Designing a minibinder for a Helicobacter japonicus surface protein

The binder covers a stretch of loops on the BspA family leucine-rich repeat surface protein of Helicobacter japonicus. Leucine, methionine and phenylalanine side chains lie there among asparagines, serines, threonines and a few acidic residues.

Target sequence: MSHKIGQSLKNLVKDKKIYLGDIDVSKVRDFTSLFEKSRRKDFSGIESWETSHVTTMRKCFCGAVHFNENIESWNVSKVKNMSQMFMATDTFNQPLNKWDTSSVTNMSEMFESATSINPLINGR

Starting binder: MIEEIRQRLIRLIERYIEELSGSGDEIVVRKLELLESLAKHPKNEKAFDDIEDELEKIVRKALERRRR

Here is the predicted structure of the unmutated complex.
Amino acid sequence: MSHKIGQSLKNLVKDKKIYLGDIDVSKVRDFTSLFEKSRRKDFSGIESWETSHVTTMRKCFCGAVHFNENIESWNVSKVKNMSQMFMATDTFNQPLNKWDTSSVTNMSEMFESATSINPLINGR
Amino acid sequence: MIEEIRQRLIRLIERYIEELSGSGDEIVVRKLELLESLAKHPKNEKAFDDIEDELEKIVRKALERRRR
């Protein structure tokens, strides 16, 4: 039962009929690839998510080309892995100054551009 | 040794923030500000290597856009 909770969350966030703010993530530990390649233009509601138990955000917004929601309110104090978290999100432009990043041990390719992933995209 | 590496990296990032702030590269400056925050906490060389790699990529791309 609990083993499939993470898969259920990924399915929920893909359903554009569900308001993201109604999703309870307070017990979730793993945000790996949660919005990877998401085509959402409206991420309203995630700013209210209780993220204090999350330990990894690897690829969380990787390829979410329209993502630009202010998530400074997220509690990332237990997050260890932020690798590729904002990969291919070249338009993301929000402050993250309040984040406690002291547990982060992996931030590789955190801001890697889409050009680095697929050179043909920028080779036009 | 770790603290020396950290302070050198932070000063380098701050110089790029100053250099690029007046150019309209706001998105780049935001990324540099997060890298500076990440540089203040690590206790090992691998974390600094990761930050240096990201810094190099960000700056290289920004300078290529401005080259004539």
């Amino acid at each position: 039962m609990s083993h499939k909770i993470g898969q259920s969350l990924k399915n929920l966030v893909k359903d554009k009929k569900i308001y993201l703010g109604d999703i309870d993530v307070s017990k979730v530990r793993d945000f790996t690839s949660l919005f990877e390649k998401s085509r959402r233009k409206d991420f309203s509601g995630i700013e209210s998510w209780e993220t204090s138990h999350v330990t990894t955000m690897r690829k969380c917004f990787c390829g979410a080309v329209h993502f630009n929601e202010n998530i400074e309110s997220w509690n990332v104090s237990k997050v260890k892995n932020m690798s590729q978290m904002f990969m291919a999100t070249d338009t993301f432009n929000q402050p993250l100054n309040k984040w406690d990043t002291s547990s982060v041990t992996n931030m590789s390719e955190m801001f890697e551009s889409a050009t680095s992933i697929n050179p043909l995209i920028n080779g036009r | 040794m770790i603290e020396e590496i950290r302070q050198r990296l932070i000063r380098l990032i701050e110089r790029y923030i100053e250099e690029l702030s007046g150019s309209g590269d706001e998105i780049v400056v935001r990324k540099l500000e997060l890298l500076e925050s990440l540089a203040k906490h690590p206790k090992n060389e691998k974390a600094f290597d990761d930050i240096e790699d990201e810094l190099e990529k960000i700056v290289r791309k920004a300078l290529e856009r401005r080259r004539r």

The binder is 68 residues long, so every residue numbered above 68 belongs to the target. At the outset, its second helix runs from Asn93 past Leu96 and Phe111 to Thr101 and Ser102, while its third helix follows the segment from Met107 to Glu112. Nothing here is measured in a lab: the structures are predictions, and each effect is judged by calculation. Every trial is compared with the parent, meaning the best design so far.

Trial 1. Changing glutamate 26 to tyrosine, leucine 34 to tyrosine and isoleucine 58 to lysine is expected to hurt. In the parent, Leu34 on the second helix rests against Leu96, Met110 and Phe111, while the other two residues only graze the target. The variant cannot be placed with confidence. A tyrosine ring may be too bulky at position 34, but the three changes cannot be separated.

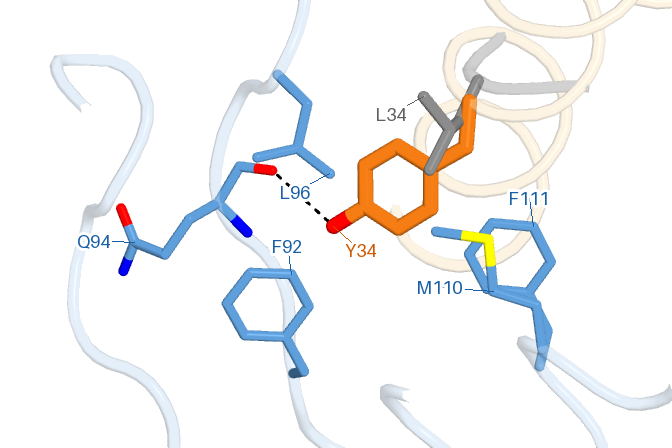
Leucine 34 to tyrosine near Leu96, Met110 and Phe111, with the old side chain gray, the new one orange and target residues blue. Dashes in these pictures mark polar contacts in a single prediction; some don't hold up in repeat predictions, and the text doesn't count them.

Trial 2. Leucine 38 to asparagine scores below the parent. This leucine, a turn farther along the second helix, lies against Thr101, Val104 and Met107, and without it no reliable pose emerges. A small polar amide is probably a poor substitute for that nonpolar packing.

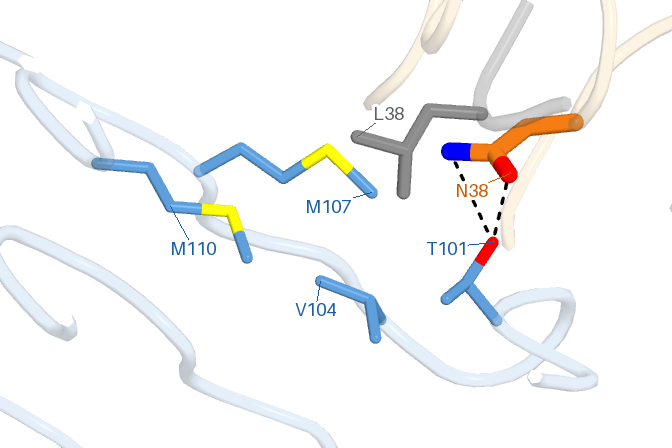
Leucine 38 to asparagine, with the target's Thr101, Val104, Met107 and Met110.

Trial 3. Leucine 34 to glutamine is strongly favored by the calculation and gives a new parent. Glutamine gives up Met110 but stays against Leu96 and Phe111, and it adds a hydrogen bond to the Gln94 backbone. Nearby, Lys31 now bonds to the Phe92 backbone, and Ser37 and Leu38 meet Leu96, although Arg30 loses its bond to Asn93 and Leu38 its packing against Thr101. Loops often leave backbone groups without partners, and glutamine probably suits this spot because its slender stem covers nonpolar surface while its amide satisfies such a group.

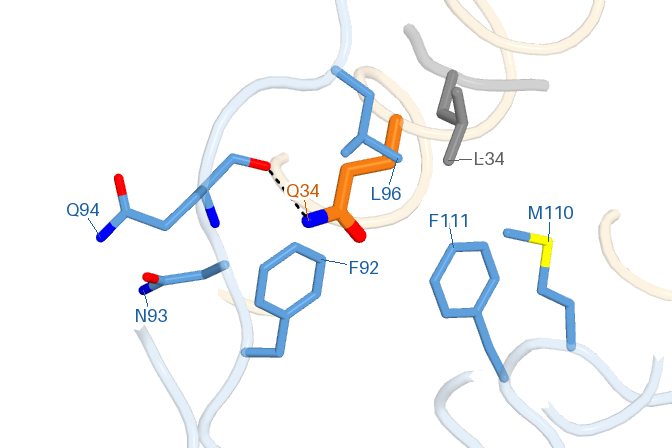
Leucine 34 to glutamine among the target's Gln94, Leu96, Met110 and Phe111.

Trial 4. Leucine 35 to isoleucine, together with aspartate 50 to glutamate, scores far below the parent. Leu35 leans on Phe111, and Asp50 on the third helix hydrogen bonds to the backbone of Met107 and Ser108. Both changes look conservative, yet the model finds no convincing placement. Altered branching at 35 or a longer reach at 50 could spoil a close fit.

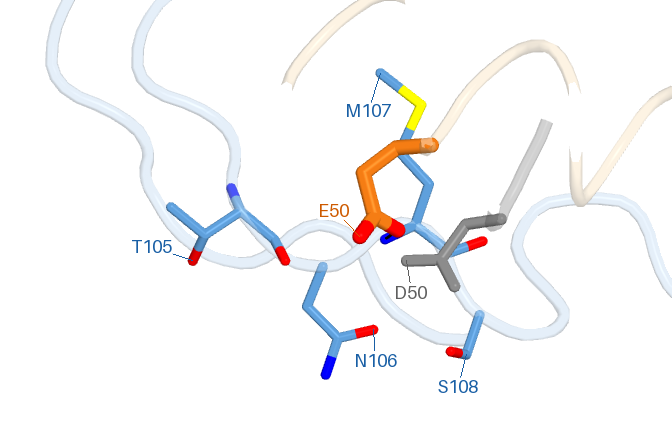
Aspartate 50 to glutamate beside the target segment from Thr105 to Ser108.

Trial 5. Lysine 61 to arginine makes no appreciable difference, and the parent stays. The lysine, late in the third helix, rests on Thr115, whereas arginine only brushes Ser113 and Ser116. This peripheral contact seems to contribute little.

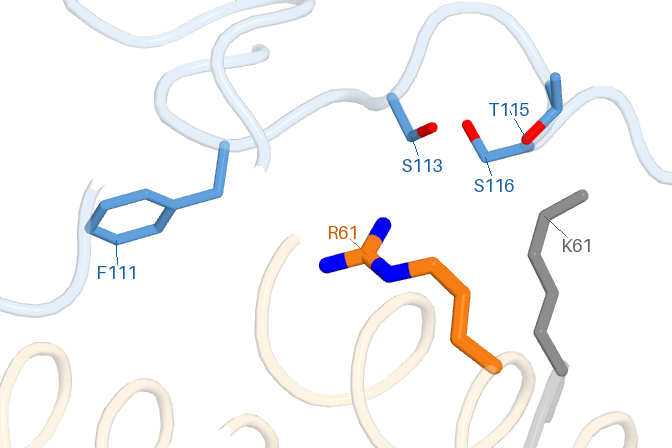
Lysine 61 to arginine near the target's Ser113, Thr115 and Ser116.

Trial 6. The calculation strongly disfavors lysine 46 to histidine combined with glutamate 54 to aspartate. Glu54 hydrogen bonds to the backbone of Glu109 and Phe111, despite the like charge of Glu112 nearby, whereas Asp54 hardly reaches the target. His46 gains a bond to the Thr101 backbone, but the binder shifts, separating Gln34 from Leu96 and breaking the bond between the Leu38 backbone and Thr101. Aspartate may keep the cost of the charge without the compensating bonds, or histidine may draw the binder out of position.

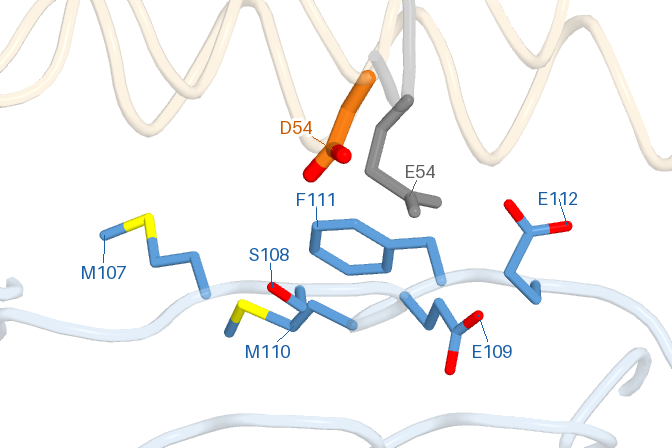
Glutamate 54 to aspartate, with the target's Glu109, Phe111 and Glu112.

Trial 7. Serine 37 to glutamate with arginine 65 to isoleucine is expected to hurt considerably. Ser37 touches Leu96 and hydrogen bonds to Asn97, while glutamate touches both and bonds to the Leu96 backbone. Position 65 has no consistent contact in either form. The contacts do not explain the loss, though both changes make the binder more negative.

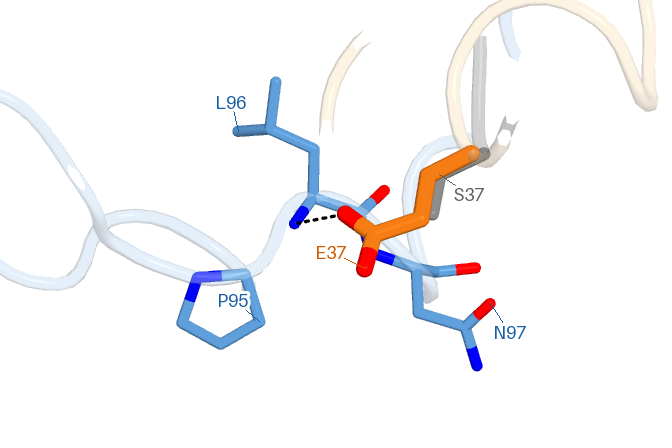
Serine 37 to glutamate beside the target's Pro95, Leu96 and Asn97.

Trial 8. With asparagine 44 to methionine and arginine 65 to serine, the design scores far below the parent. Asn44, in the loop between the two contacting helices, bonds to the Val104 backbone and rests on Thr105. The variant has no dependable pose. Methionine may fit this turn poorly, but Arg65, though clear of the target, has now been replaced in two large losses and could matter indirectly.

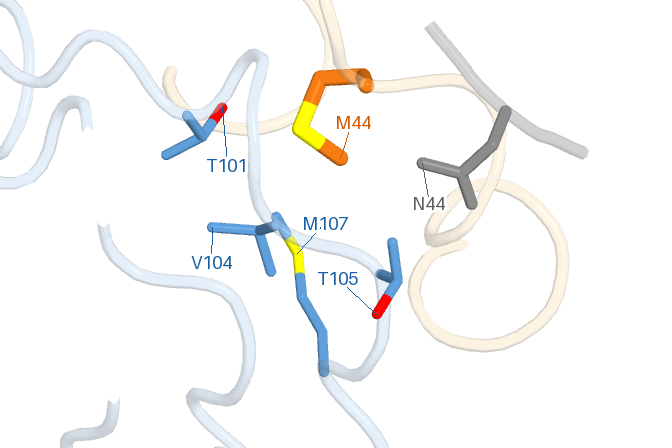
Asparagine 44 to methionine, laid onto the parent's pose near the target's Val104 and Thr105.

Trial 9. Proline 42 to serine, asparagine 44 to glycine and lysine 46 to tryptophan are together strongly disfavored. Pro42 and Lys46 only skim the target in the parent, leaving Asn44 as the main contact of the three. Again the placement is uncertain. A flexible glycine might loosen the loop, or tryptophan might crowd Thr105 and Asn106, but no single change can be blamed.

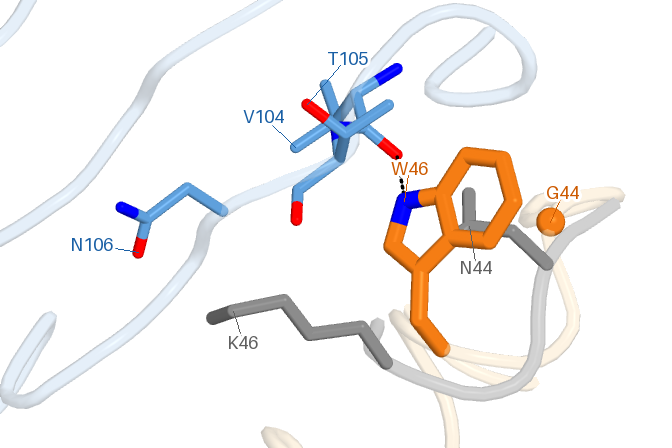
Lysine 46 to tryptophan and asparagine 44 to glycine, with the target's Val104, Thr105 and Asn106.

Trial 10. Aspartate 50 to glutamine, on its own, is expected to hurt a great deal. Glutamine keeps a bond to the Met107 backbone but loses the one to Ser108. The binder also moves, taking Gln34 off Leu96 and Leu38 off Met107. A short carboxylate seems well matched to this stretch of backbone and may hold both helices in register, which would also fit the result with glutamate in trial 4.

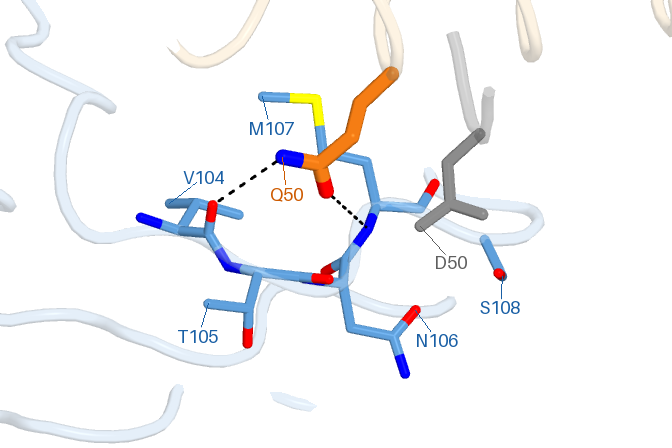
Aspartate 50 to glutamine near the target's Thr105, Met107 and Ser108.

Trial 11. Histidine 41 to tyrosine scores level with the parent and is not kept. At the end of the second helix, either ring lies across Asp100, Thr101 and Ser102. Tyrosine trades a hydrogen bond to the Trp99 backbone for packing against that residue, and Lys61 picks up a bond to Ser113, so the gains and losses may cancel.

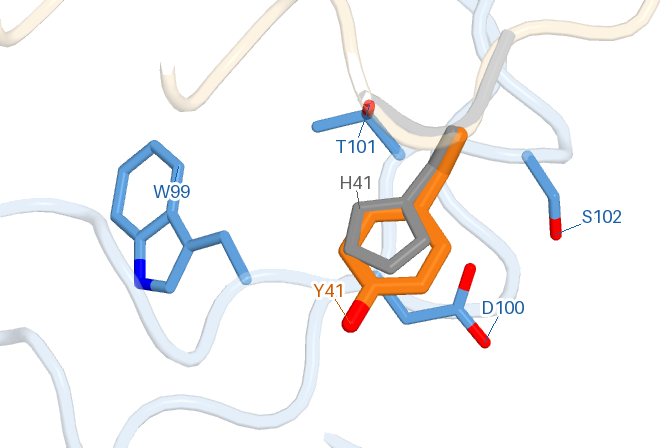
Histidine 41 to tyrosine along the target segment from Trp99 to Ser102.

Trial 12. Isoleucine 27 to glutamine, histidine 41 to threonine and glutamate 54 to asparagine are together expected to help, and all three pass into the new parent. Gln27 hydrogen bonds to Asn93, where isoleucine had no lasting contact in the parent, and Thr41 bonds to Thr101. Asn54 engages the backbone of Met107, Met110 and Phe111 without setting a negative charge beside Glu112. Its amide can both donate and accept hydrogen bonds, which may be why it fits where the similarly sized aspartate does not. In the loop, Lys43 gains a bond to Thr101 and Asn44 loses its bond to Val104. Any of the three changes could account for the gain.

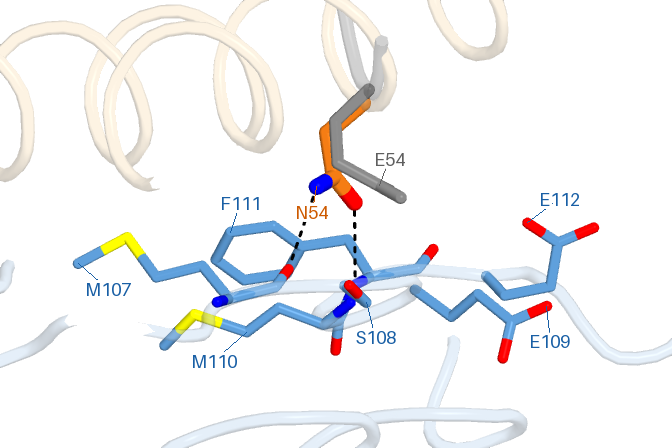
Glutamate 54 to asparagine against the target segment from Met107 to Glu112.

Trial 13. Arginine 30 to glutamate leaves the prediction essentially unchanged, so arginine stays. Both side chains lie against Asn93, and glutamate adds a hydrogen bond to it, while Lys43 lets go of Thr101. Tolerance of a full reversal suggests that charge matters little at this point on the second helix.

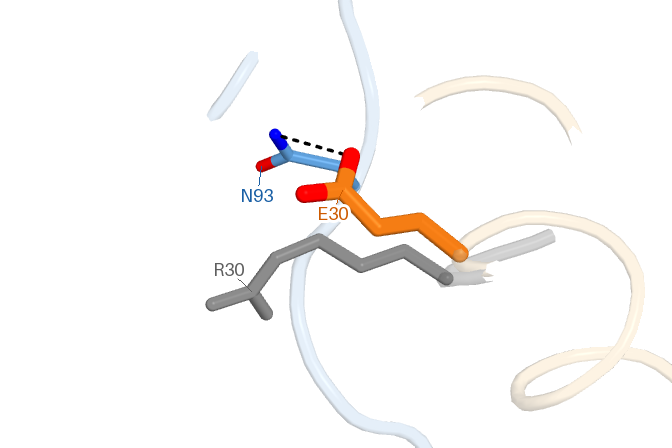
Arginine 30 to glutamate beside the target's Asn93.

Trial 14. Leucine 35 to phenylalanine plus alanine 47 to phenylalanine scores far below the parent. Leu35 already meets Phe111, and Ala47 on the third helix sits against Thr105. The variant yields no trustworthy pose, plausibly because one or both rings lack room. Both trials that replace Leu35 fare badly, although neither isolates it.

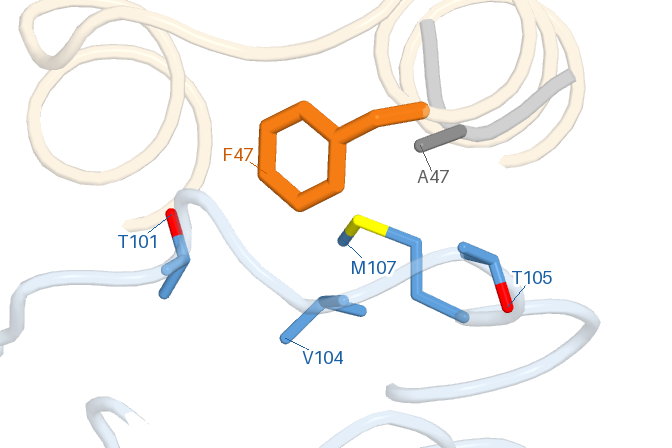
Alanine 47 to phenylalanine near the target's Val104, Thr105 and Met107.

Trial 15. The calculation is indifferent to lysine 31 to leucine, and the parent stands. Lysine's hydrogen bond to the Phe92 backbone gives way to packing against Phe111 and Thr115. Polar and nonpolar contacts appear to serve about equally here.

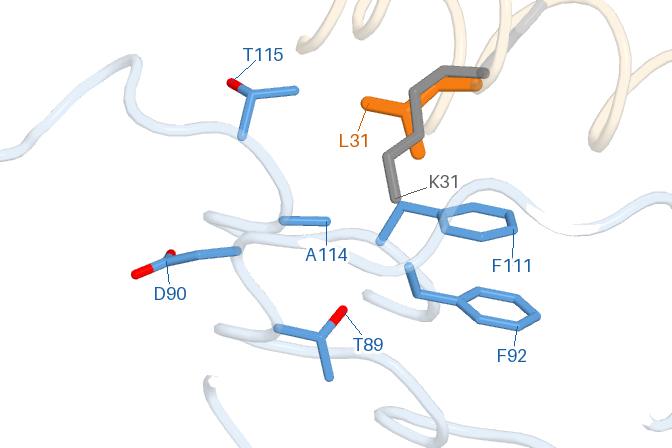
Lysine 31 to leucine, with the target's Phe92, Phe111 and Thr115.

Trial 16. Asparagine 44 to serine is expected neither to help nor to hurt, and is set aside. Asparagine rests on Thr105, while the smaller serine only grazes it and Val104. That packing looks dispensable in this parent, so the losses in trials 8 and 9 may owe more to the particular replacements or their companion changes.

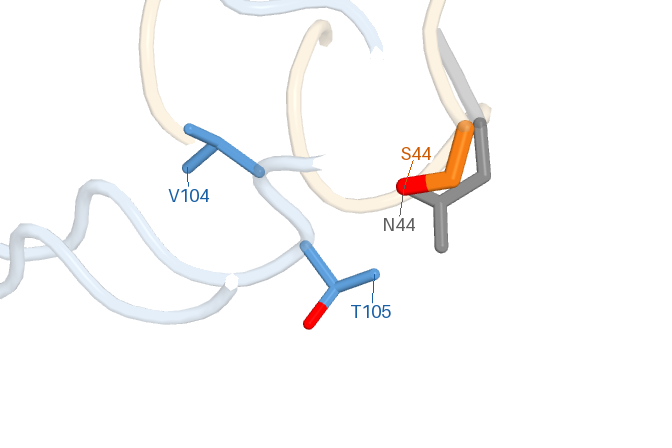
Asparagine 44 to serine beside the target's Val104 and Thr105.

Trial 17. Serine 37 to alanine with proline 42 to serine scores above the parent and replaces it. Alanine gives up the hydrogen bond to Asn97 but fits against both Leu96 and Asn97. Ser42 bonds to Thr101 through its backbone and its side chain, as Lys43 withdraws from that residue, and Thr41 gains bonds to the backbone of Trp99 and Thr101. Replacing proline frees a backbone NH and may let the loop settle closer, while alanine generally stabilizes a helix. Either could be responsible.

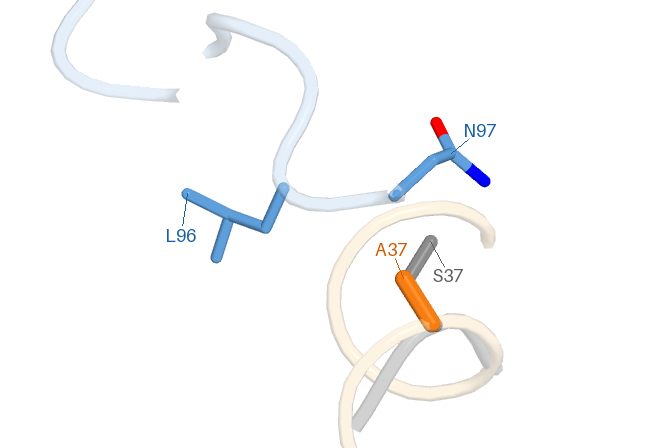
Serine 37 to alanine against the target's Leu96 and Asn97.

Trial 18. Arginine 30 to asparagine and lysine 57 to arginine together score about the same as the parent and are not carried forward. Asn30 stays on Asn93 and adds a bond to its backbone, Arg57 preserves the salt bridge to Glu112, and Lys46 loses a bond to Asn106. Either positive side chain seems adequate at 57.

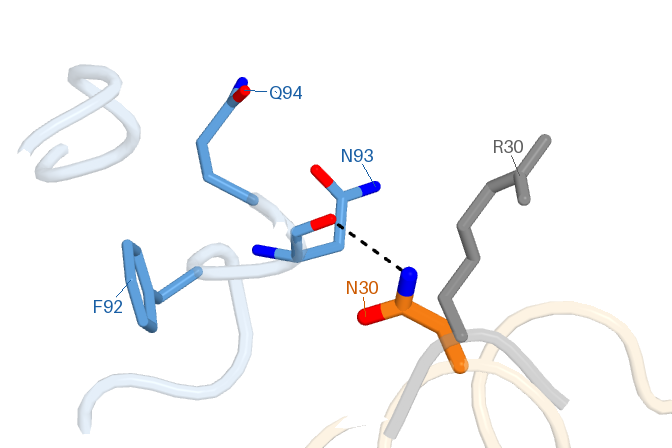
Arginine 30 to asparagine near the target's Phe92, Asn93 and Gln94.

Trial 19. Lysine 43 to glutamine with asparagine 44 to serine has no clear effect, so the parent is retained. The new loop residues touch Ser102 and Thr105 respectively, as the old ones do, though Lys46 again loses its bond to Asn106. Neither that bond nor the charge at 43 appears essential.

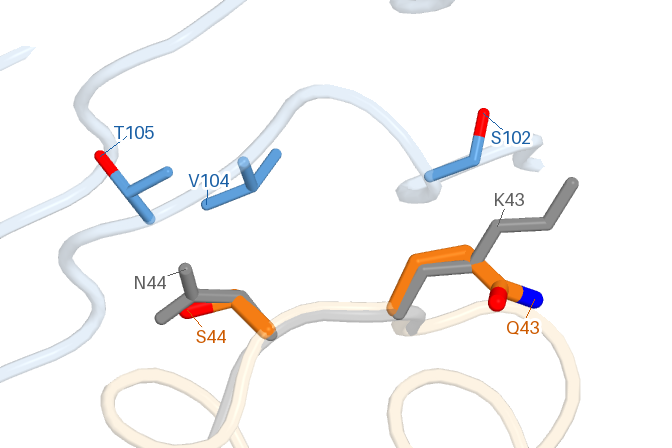
Asparagine 44 to serine and lysine 43 to glutamine, with the target's Ser102, Val104 and Thr105.

The best design is the one from trial 17, which carries Gln27, Gln34, Ala37, Thr41, Ser42 and Asn54. It scores far above the starting binder, and its interface is predicted with confidence.

Final binder: MIEEIRQRLIRLIERYIEELSGSGDEQVVRKLEQLEALAKTSKNEKAFDDIEDNLEKIVRKALERRRR

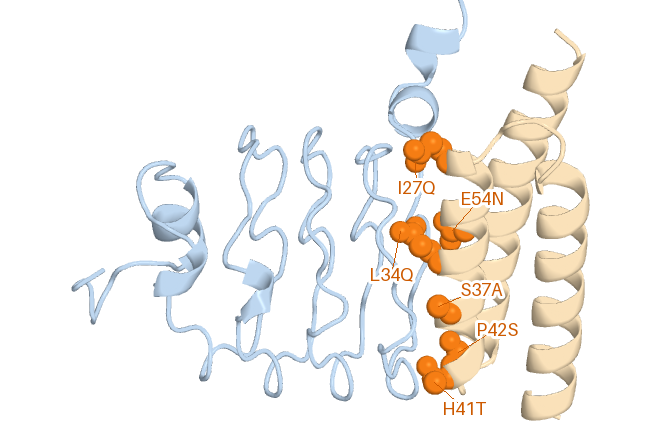
The whole final complex, with the target pale blue, the binder pale orange and the side chains that differ from the start as orange spheres.

What the predictions favor on this target is compact nonpolar packing surrounded by hydrogen bonds to loop backbone. Leucine suits position 38, where it covers Leu96, Met107, Met110 and Phe111, with Leu35 alongside. The clearest polar preferences, each tested alone, are glutamine at 34, reaching the Gln94 backbone, and aspartate at 50, holding the backbone of Met107 and Ser108. Support from combined changes extends to a neutral asparagine at 54, glutamine at 27, alanine at 37 and small hydroxyl side chains at 41 and 42 around Thr101. A positive residue at 57 pairs with Glu112, though its removal is untested. Positions 30, 31, 43 and 61 tolerate the replacements tried, and 44 accepts serine.

The predictions argue against asparagine at 38 and a longer side chain at 50. Less certainly, since these come in combinations, they disfavor aromatic rings at 34, 35, 46 and 47, glutamate at 37, aspartate at 54, methionine or glycine at 44, and the loss of Arg65. An added hydrogen bond does not by itself raise predicted affinity, and it seems most useful when the side chain fits without disturbing the packing on Leu96 and Met107.